Side-chain substitutions in an antibody Fv directed at a Shewanella hydrogenase chaperone

The target was a HypC/HybG/HupF family hydrogenase formation chaperone from Shewanella, or possibly one domain of it: MCLSIPSRIVELHPEEQAVTVETLGVKRKVSSHLMDEQLALDDYVLIHIGFVMNKIDKADAEQSLALYQEIVAKMNEQEAQS

The starting binder was an antibody Fv: VH: DVQLQESGPSLVKPSQTLSLTCSVTGDTINNIIWSWIRKFPGNRLEYMGYVYKKEISGYNPSLKSRISITRDTSKNQYYLDLNSVTTEDTATYYCANLDFDYWGQGTLVTVSA VL: DIVLTQSPATLSVTPGNSVSLSCRASQSILIDLHWYQQKSHESPRLLIKAAFERVSGIPSRFSGSGSGTDFTLSINSVETEDFGMYFCQQDFDLLITFGGGTKLEIK

Backbone model:
Amino acid sequence: MCLSIPSRIVELHPEEQAVTVETLGVKRKVSSHLMDEQLALDDYVLIHIGFVMNKIDKADAEQSLALYQEIVAKMNEQEAQS
Amino acid sequence: DVQLQESGPSLVKPSQTLSLTCSVTGDTINNIIWSWIRKFPGNRLEYMGYVYKKEISGYNPSLKSRISITRDTSKNQYYLDLNSVTTEDTATYYCANLDFDYWGQGTLVTVSA
Amino acid sequence: DIVLTQSPATLSVTPGNSVSLSCRASQSILIDLHWYQQKSHESPRLLIKAAFERVSGIPSRFSGSGSGTDFTLSINSVETEDFGMYFCQQDFDLLITFGGGTKLEIK
């Protein structure tokens, strides 16, 4: 199972068919070309290779972000102990 | 099982247009993003761009004025056109899907007078 | 553009020894870093995706680690078929970029 990291939309760029998203304090500009539905500020989305793939609920996004942070923390622990 | 195969000329003269075809078998190209990548002598890889449905495309800014990536769903093929080539465009050209888990075999294109 | 810097450029190793290959990104890319092997006259082969996820069929001696800007590919007990080029690649933003590669060669 591939880990999908949710991102929050913080800026809309409709002329470019793009949005700026924020994930754990890191911003990036991604394409909205694949989306048939409208995107809005504070929507949570899944990104794949620079494209918005779908929207997800805020609750699901928060759960996924917590899992991601847990995985990264375990990886850092393993590196420190090796 | 998805397979990709590049085809086109192996030798192109400077200032001409390099034109390549990627033929896809084992799946349709209708709703999938397809890419071109090239590898220069010296092993440097460069992502060139992609094409998607409704002729949506995106290109590496370094190539934007010279590159066109198109598709023909009736032939299940997509294409690379690179205009005004120079010897610096000599490379092995690959087609690949968006996730880069399917690659063509690669085709060496030499740009020489 | 997100620049990926791989080091070392060349790594000489005796089979049976272990190695680590480095990839450093010019900005945080979270875990959107992927590792490829390319042997002479072959297409690149995806080894590790998302920094640490080994692709099906890749031997367990390959492992990846890191997040943010610093990433490592480790090969425990290098085998003769492991010699070749190794590339990192990011897809965090729209412009996909590759590292300059590390050549793994026999010592």
């Amino acid at each position: 199972m591939c880990l999908s990291i949710p991102s929050r939309i913080v800026e809309l760029h409709p002329e470019e068919q793009a949005v700026t998203v924020e994930t754990l304090g890191v911003k990036r500009k991604v394409s909205s070309h694949l989306m048939d539905e409208q995107l809005a500020l504070d929507d949570y989305v899944l990104i794949h290779i620079g494209f918005v793939m779908n929207k997800i609920d805020k609750a699901d996004a928060e759960q996924s972000l917590a899992l991601y942070q847990e995985i990264v923390a375990k990886m850092n622990e393993q590196e420190a102990q090796s | 099982d998805v397979q990709l195969q590049e085809s086109g000329p192996s030798l192109v003269k400077p200032s001409q247009t390099l034109s390549l075809t990627c033929s896809v078998t084992g799946d349709t190209i209708n709703n999938i993003i397809w890419s071109w990548i090239r590898k220069f002598p010296g092993n440097r890889l460069e992502y060139m761009g992609y094409v998607y449905k409704k002729e949506i495309s995106g290109y590496n800014p370094s190539l934007k004025s010279r590159i066109s990536i198109t598709r023909d769903t009736s032939k299940n093929q997509y294409y690379l056109d690179l205009n005004s080539v120079t010897t610096e465009d000599t490379a092995t050209y690959y087609c690949a899907n968006l996730d880069f888990d399917y690659w063509g075999q690669g085709t060496l294109v030499t740009v020489s007078a | 553009d997100i620049v990926l810097t791989q080091s070392p450029a060349t790594l000489s190793v005796t089979p049976g020894n272990s190695v680590s290959l480095s990839c450093r990104a010019s900005q945080s890319i979270l875990i959107d870093l992927h590792w490829y092997q390319q042997k002479s006259h072959e297409s690149p082969r995806l080894l590790i995706k998302a920094a640490f996820e080994r692709v099906s069929g890749i031997p367990s001696r390959f492992s990846g680690s890191g997040s943010g800007t610093d990433f490592t590919l480790s090969i425990n007990s290098v085998e003769t078929e492991d010699f070749g080029m190794y590339f990192c690649q990011q897809d965090f933003d729209l412009l996909i970029t590759f590292g300059g590669g590390t050549k793994l060669e026999i010592k």

Binder residues carry the prefix H: or L: for the heavy or light chain, and target residues have none. Numbering is sequential along each chain and follows no antibody scheme. All structures and binding effects described here came from computation, not from experiment.

In the starting design, the heavy chain lay over the loop residues H33, L34 and I49 and the strand residues H48 and F51. The light chain covered the N-terminal loop (C2, L3, I5), strand residues from T23 to S31, and one side of the C-terminal helix (Y68, M75, E79). Much of the contact was nonpolar, although L:D32 formed a salt bridge with R28. This design served as the first lead.

The first variant combined H:I33L in CDR-H1 with H:Y50T and H:I56R in CDR-H2. H:I33 had packed against L34 and F51, H:Y50 against F51, and H:I56 against H33. Toward the target, the variant was predicted to be neither stronger nor weaker, and it was not kept. H:L33 retained only L34 and H:T50 made no steady contact, while H:R56 added a hydrogen bond to the backbone of H33. H:Y52 now reached F51, H:L98 reached H48, and H:K54 formed a salt bridge with D36, so gains may have offset losses.

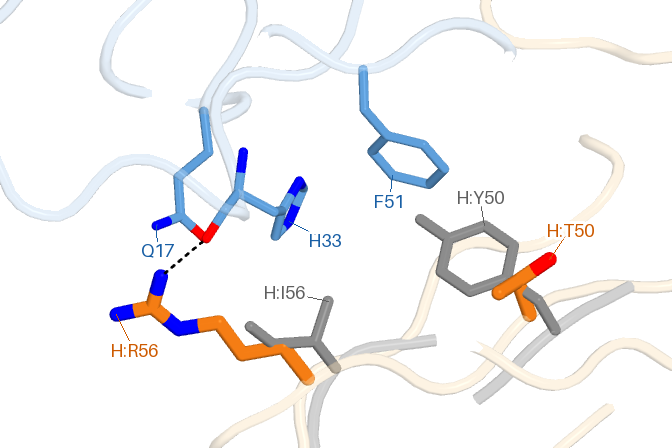
H:I56R and H:Y50T near Q17, H33 and F51, with old side chains in gray, new ones in orange and target residues in blue. The close-ups each come from a single predicted structure, whose polar contacts are dashed; some don't hold up in repeat predictions, and the text doesn't count them.

The next variant carried H:I56V, H:L98E and L:L94E. H:I56 had rested on H33, H:L98 in CDR-H3 on I49 and F51, and L:L94 in CDR-L3 on V30 and S31. The computed affinity held steady, and the lead was unchanged. The pose shifted, with H:V56 against H33 and L34, H:E98 against H48, and L:E94 only grazing I49 and G50. H:I33 moved from L34 to H48 and I49, a rearrangement that perhaps made up for the missing leucines.

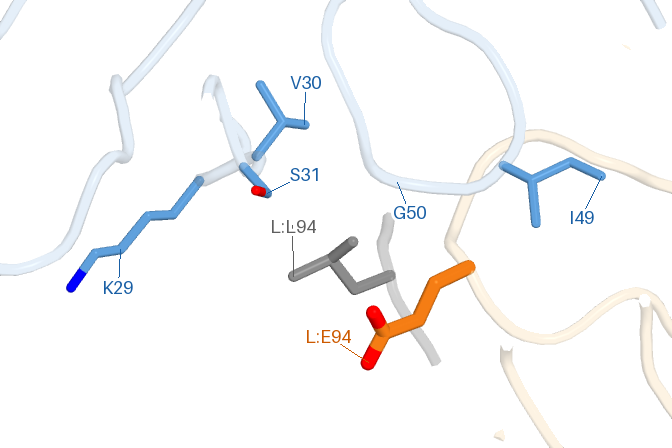
L:L94E with K29, V30, S31, I49 and G50.

H:D99E lengthened a CDR-H3 aspartate that had been hydrogen-bonded to H48. Adding it was expected to make binding no different, and it was set aside. The glutamate kept the bond and also packed against H48 and I49. There was evidently room for the extra methylene, but little to gain from it.

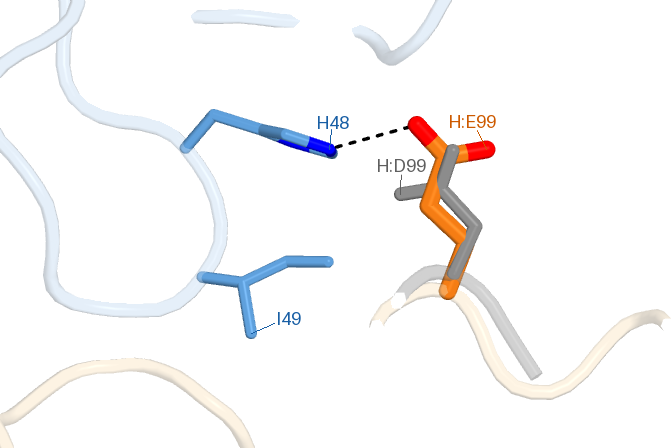
H:D99E beside H48 and I49.

A variant with H:L98M and L:L30D was built from the current lead, replacing one leucine that lay on I49 and F51 and another, in CDR-L1, that lay on T23. It was predicted to be a far weaker binder and was dropped. No reliable pose emerged, so the new contacts were unknown. Methionine is a mild replacement for leucine, which made the charge at L:30 the likelier cause, although neither substitution was tested alone.

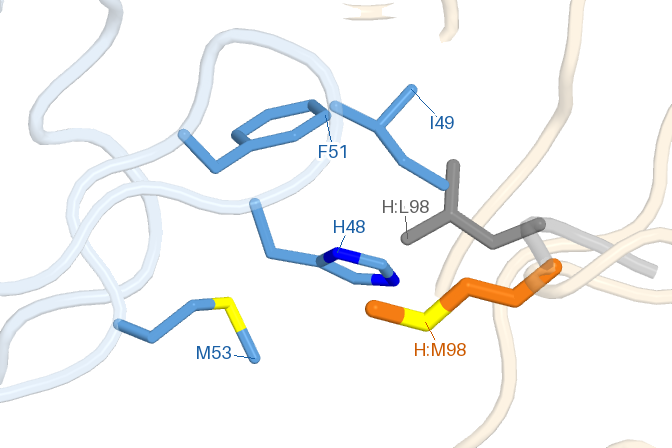
H:L98M with H48, I49, F51 and M53.

H:D99S exchanged the carboxylate bonded to H48 for a short hydroxyl side chain. The modelled affinity stayed level, as did the lead. The serine lost the bond and only brushed I49, suggesting that the bond contributed little overall.

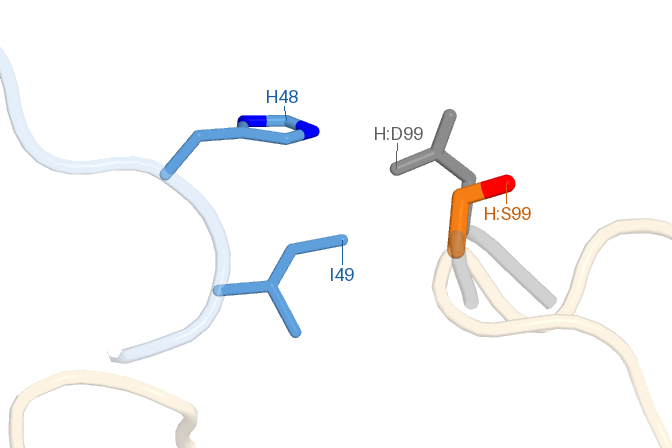
H:D99S beside H48 and I49.

H:L98K put a positive charge where leucine had packed against I49 and F51. This was expected to leave binding much the same, and it was not adopted. The lysine made only glancing contact with H48 and I49, while H:I33 lost L34 and L:L94 lost S31. The leucine's packing thus appeared dispensable.

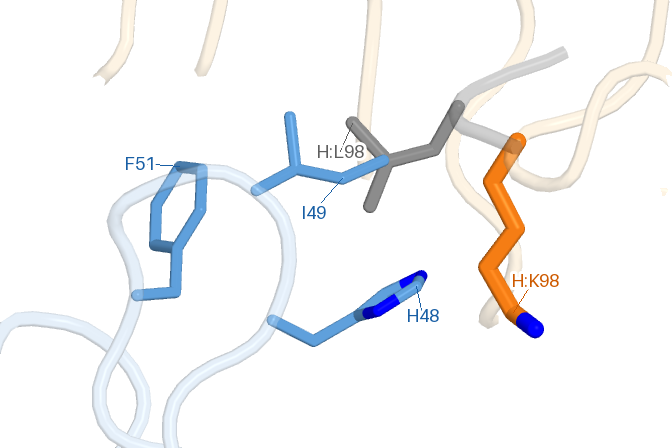
H:L98K with H48, I49 and F51.

The H:D99Q variant replaced the acidic partner of H48 with a neutral amide. It was predicted to bind neither more nor less strongly than the current lead, which was retained. The glutamine had no steady contact, and both the packing of H:I33 on L34 and a hydrogen bond from L:S65 to E79 disappeared. As with serine, the interface seemed able to manage without an acid at H:99.

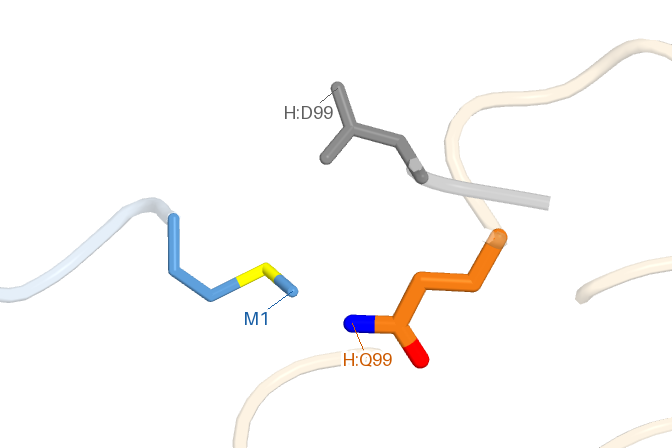
H:D99Q with M1, the old binder superimposed on the new pose.

L:E53T altered a CDR-L2 glutamate that had packed against C2. The computed affinity was essentially unchanged, and the substitution was not kept. The threonine made no lasting contact with the target, so neither the charge nor its contact with C2 seemed to count for much.

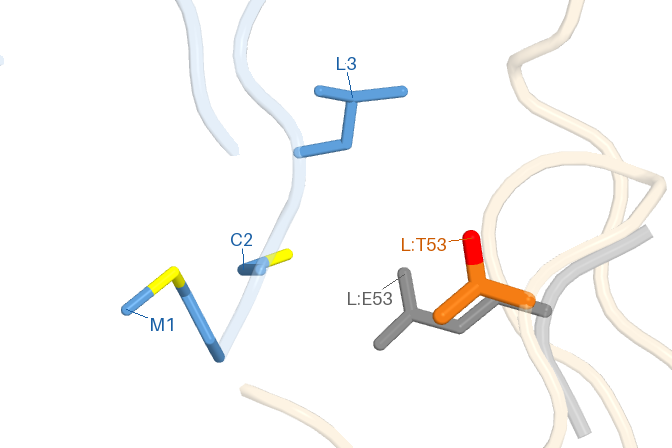
L:E53T near M1, C2 and L3.

L:L30M was then paired with L:F92Q. L:L30 had touched T23, while L:F92 in CDR-L3 had packed against V26 and R28 and hydrogen-bonded to R28 through its own backbone. Adding the pair was expected to make binding weaker, and it was rejected. The complex could not be modelled with confidence. Glutamine can make the same backbone bond, so the loss of the ring was a plausible cause, though the methionine may have shared the blame.

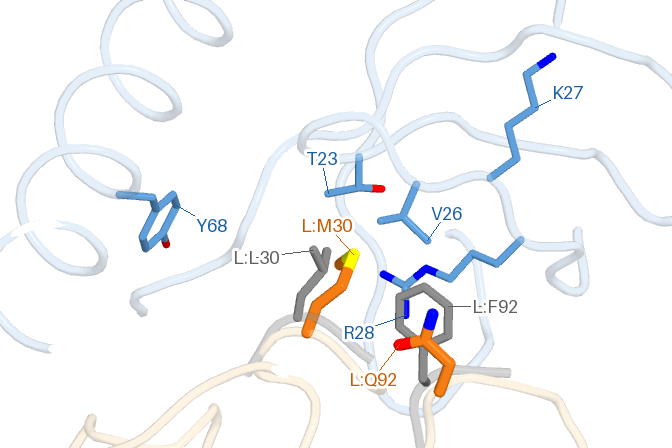
L:F92Q and L:L30M with T23, V26, K27, R28 and Y68.

The H:I56L variant moved the branch point of the side chain resting on H33. Its predicted binding matched that of the current lead, which stayed in place. Leucine packed against H33 just as arginine and valine had, suggesting that this contact required no particular shape.

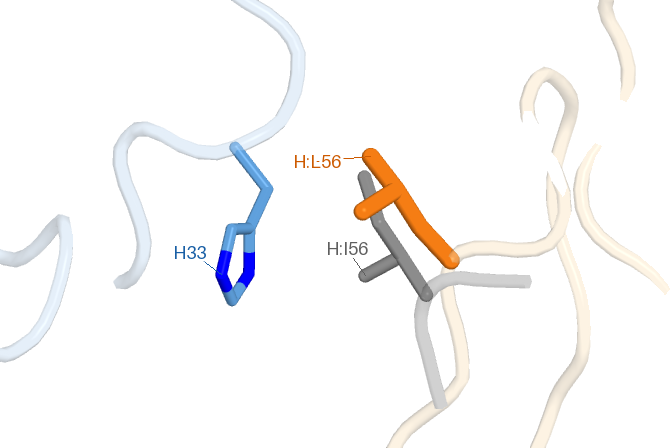
H:I56L against H33.

L:E53F placed an aromatic ring where glutamate had met C2. The predicted affinity improved, and this variant became the current lead. The phenylalanine only skimmed I71 and M75 on the helix, so its contacts did not readily explain the gain. Since threonine had made no difference, removing the charge was apparently not enough, and a large nonpolar group may have suited these hydrophobic surroundings.

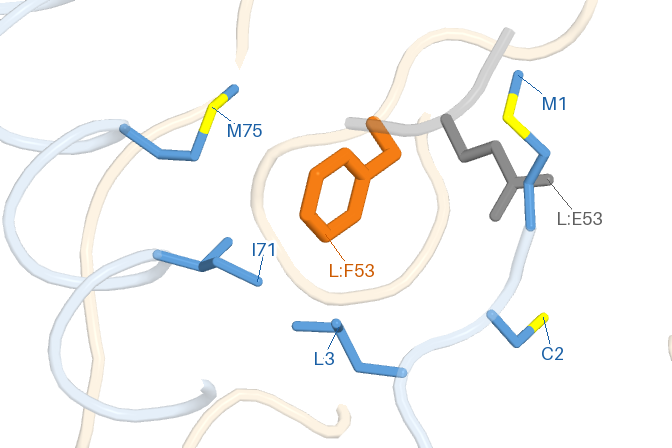
L:E53F with M1, C2, L3, I71 and M75.

L:A50E and L:D93T were introduced together. L:A50 in CDR-L2 had made no steady contact, and L:D93 in CDR-L3 had lightly touched R28, K29 and G50. The pair was expected to make binding tighter, and both were carried forward with L:E53F. L:E50 packed against C2 and hydrogen-bonded to the backbone of L3, while L:T93 remained marginal. CDR-L3 gave up backbone hydrogen bonds to K29 and G50, but L:L94 gained F51 and L:I96 gained I49. A carboxylate is well suited to exposed backbone amides, yet the repacking of CDR-L3 could equally have accounted for the gain.

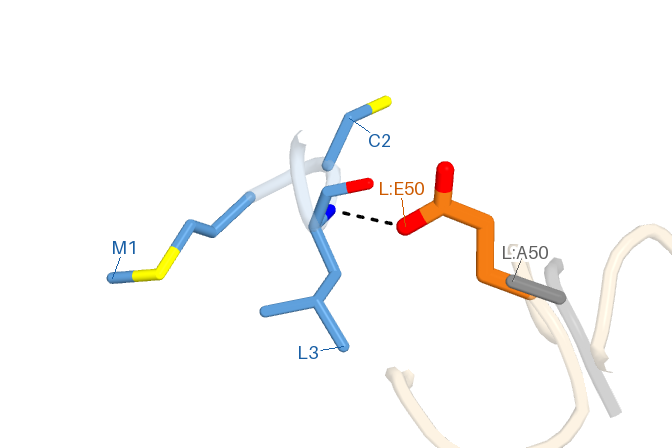
L:A50E beside M1, C2 and L3.

A variant with L:S28W, L:L30T and L:D91S was built from the new lead, in which L:S28 lay on V26, L:L30 on T23 and V26, and L:D91 on I49. It was predicted to be much the weaker binder and was discarded. The tryptophan packed against L24 and V26, and the serine kept I49, but the threonine scarcely reached T23 and Y68. Lost packing at L:30 would fit the earlier setbacks involving that position, although the bulk of the tryptophan or the removal of the aspartate might also have mattered.

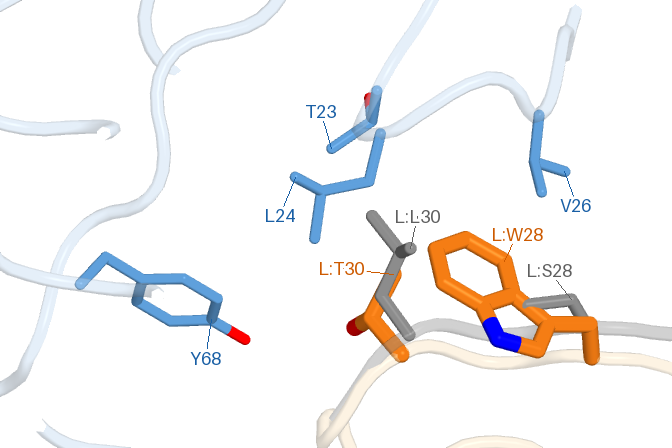
L:L30T and L:S28W with T23, L24, V26 and Y68.

H:L98E was next made alone, replacing the leucine on I49 and F51. The modelled affinity held steady, and the current lead was retained. The glutamate packed against I49 and hydrogen-bonded to H48, while H:D99 lost its own bond to H48 and L:I96 left I49. One acid appeared simply to have taken over from its neighbour.

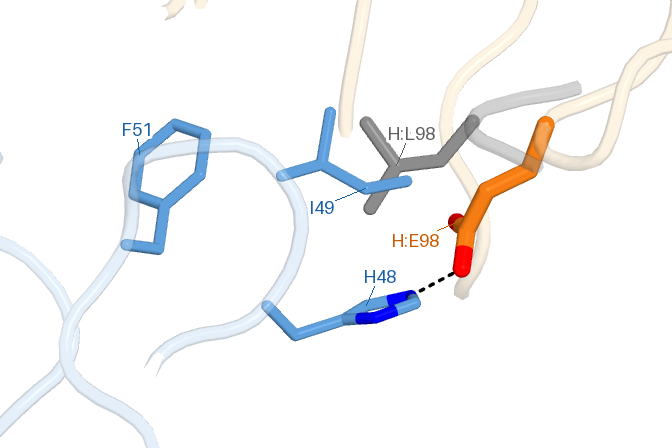
H:L98E with H48, I49 and F51.

L:E50I was combined with L:F92Q, altering the glutamate that engaged C2 and the backbone of L3 along with the ring on V26 and R28. These were expected to make binding far weaker, and neither was kept. No dependable pose was obtained. Isoleucine cannot hydrogen-bond through its side chain, and L:F92Q had now appeared twice in a poorly defined complex, so either could have been responsible.

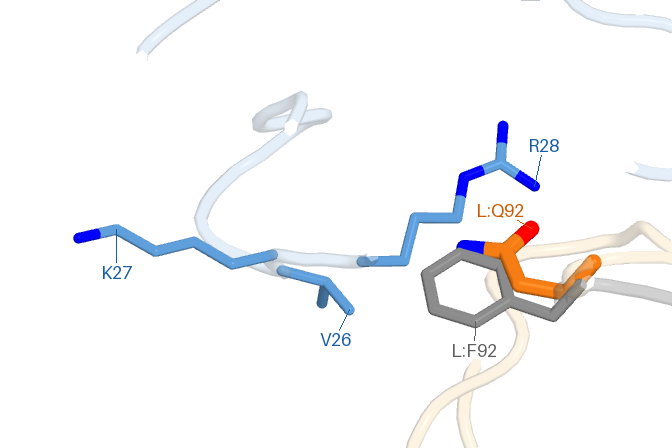
L:F92Q with V26, K27 and R28.

Another variant carried H:L98H, L:E50S and L:F92G. The old side chains had covered I49 and F51, C2 and L3, and V26 and R28, respectively. It was predicted to bind far more weakly than the current lead and was abandoned. H:H98 kept I49, but L:S50 only grazed C2, and L:G92 hardly touched R28 and V30 and no longer made the backbone bond. New contacts elsewhere, including a hydrogen bond from H:Y50 to H33, did not compensate. Because H:98 had tolerated both lysine and glutamate, the two light-chain truncations were the more probable cause.

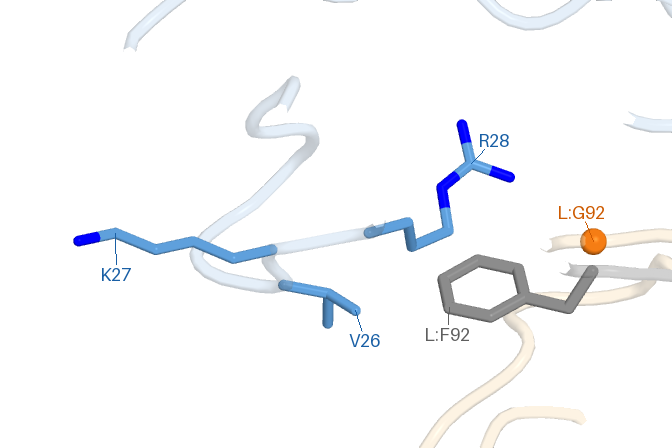
L:F92G with V26, K27 and R28.

H:I33L, H:Y52D and H:L98E were then made together. In the current lead, H:I33 packed against F51, H:Y52 in CDR-H2 against L34, and H:L98 against I49 and F51. The predicted affinity improved, and all three were kept. H:L33 spanned I49 and F51, H:D52 hydrogen-bonded to H33, and H:E98 stayed on I49. H:I32 also gained I49 and M53, and H:K53 took over L34, while L:I31 lost V72 and L:I96 lost I49. As H:L98E had been neutral alone, the gain may have come from giving the histidine an acidic partner, from fuller packing by CDR-H1, or from the combination.

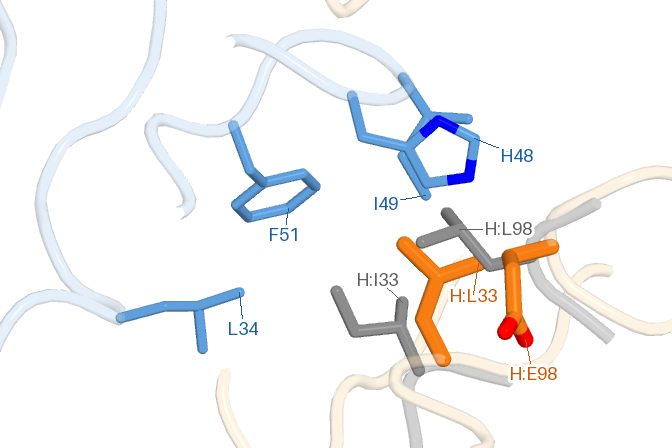
H:I33L and H:L98E with L34, H48, I49 and F51.

This variant was the best design overall, with a confidently modelled interface and predicted binding far stronger than at the start. It carried H:I33L, H:Y52D, H:L98E, L:A50E, L:E53F and L:D93T.

Its sequence was: VH: DVQLQESGPSLVKPSQTLSLTCSVTGDTINNILWSWIRKFPGNRLEYMGYVDKKEISGYNPSLKSRISITRDTSKNQYYLDLNSVTTEDTATYYCANEDFDYWGQGTLVTVSA VL: DIVLTQSPATLSVTPGNSVSLSCRASQSILIDLHWYQQKSHESPRLLIKEAFFRVSGIPSRFSGSGSGTDFTLSINSVETEDFGMYFCQQDFTLLITFGGGTKLEIK

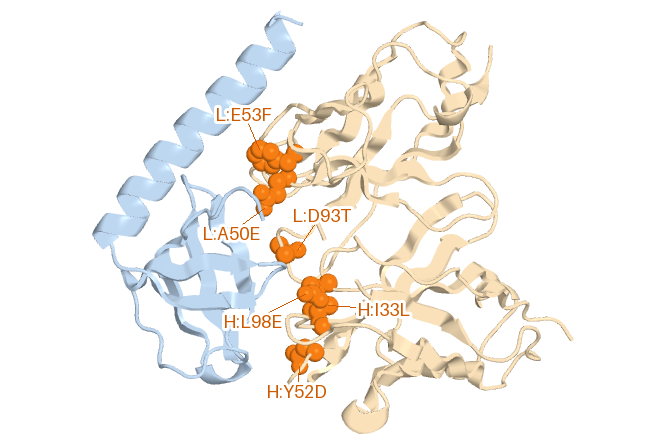
The whole final complex, with the target in pale blue, the binder in pale orange and the side chains that differ from the start as orange spheres.

Taken together, the predictions favored nonpolar cover over three parts of this target. On the strand face at T23, V26 and R28, they favored leucine at L:30 and phenylalanine at L:92, with L:D32 paired to R28. Around the N-terminus and helix, L:I31 and L:F52 supplied the packing, joined by phenylalanine at L:53, the only substitution shown to help on its own, which finally lay on C2 and L3. Over I49 and F51, the cover came from H:I32, H:L33, H:Y50 and L:L94.

The favored designs also placed acids where the target offered hydrogen-bond donors, with L:E50 at the backbone of C2 and L3 and H:D52 at H33, although neither was tested in isolation. H:56, H:98 and H:99 accepted varied side chains and offered little predicted gain by themselves. The changes to avoid were replacing L:L30, removing the ring at L:92 and giving up the glutamate at L:50. Each was made only alongside other substitutions, but every variant containing one was predicted to bind more weakly.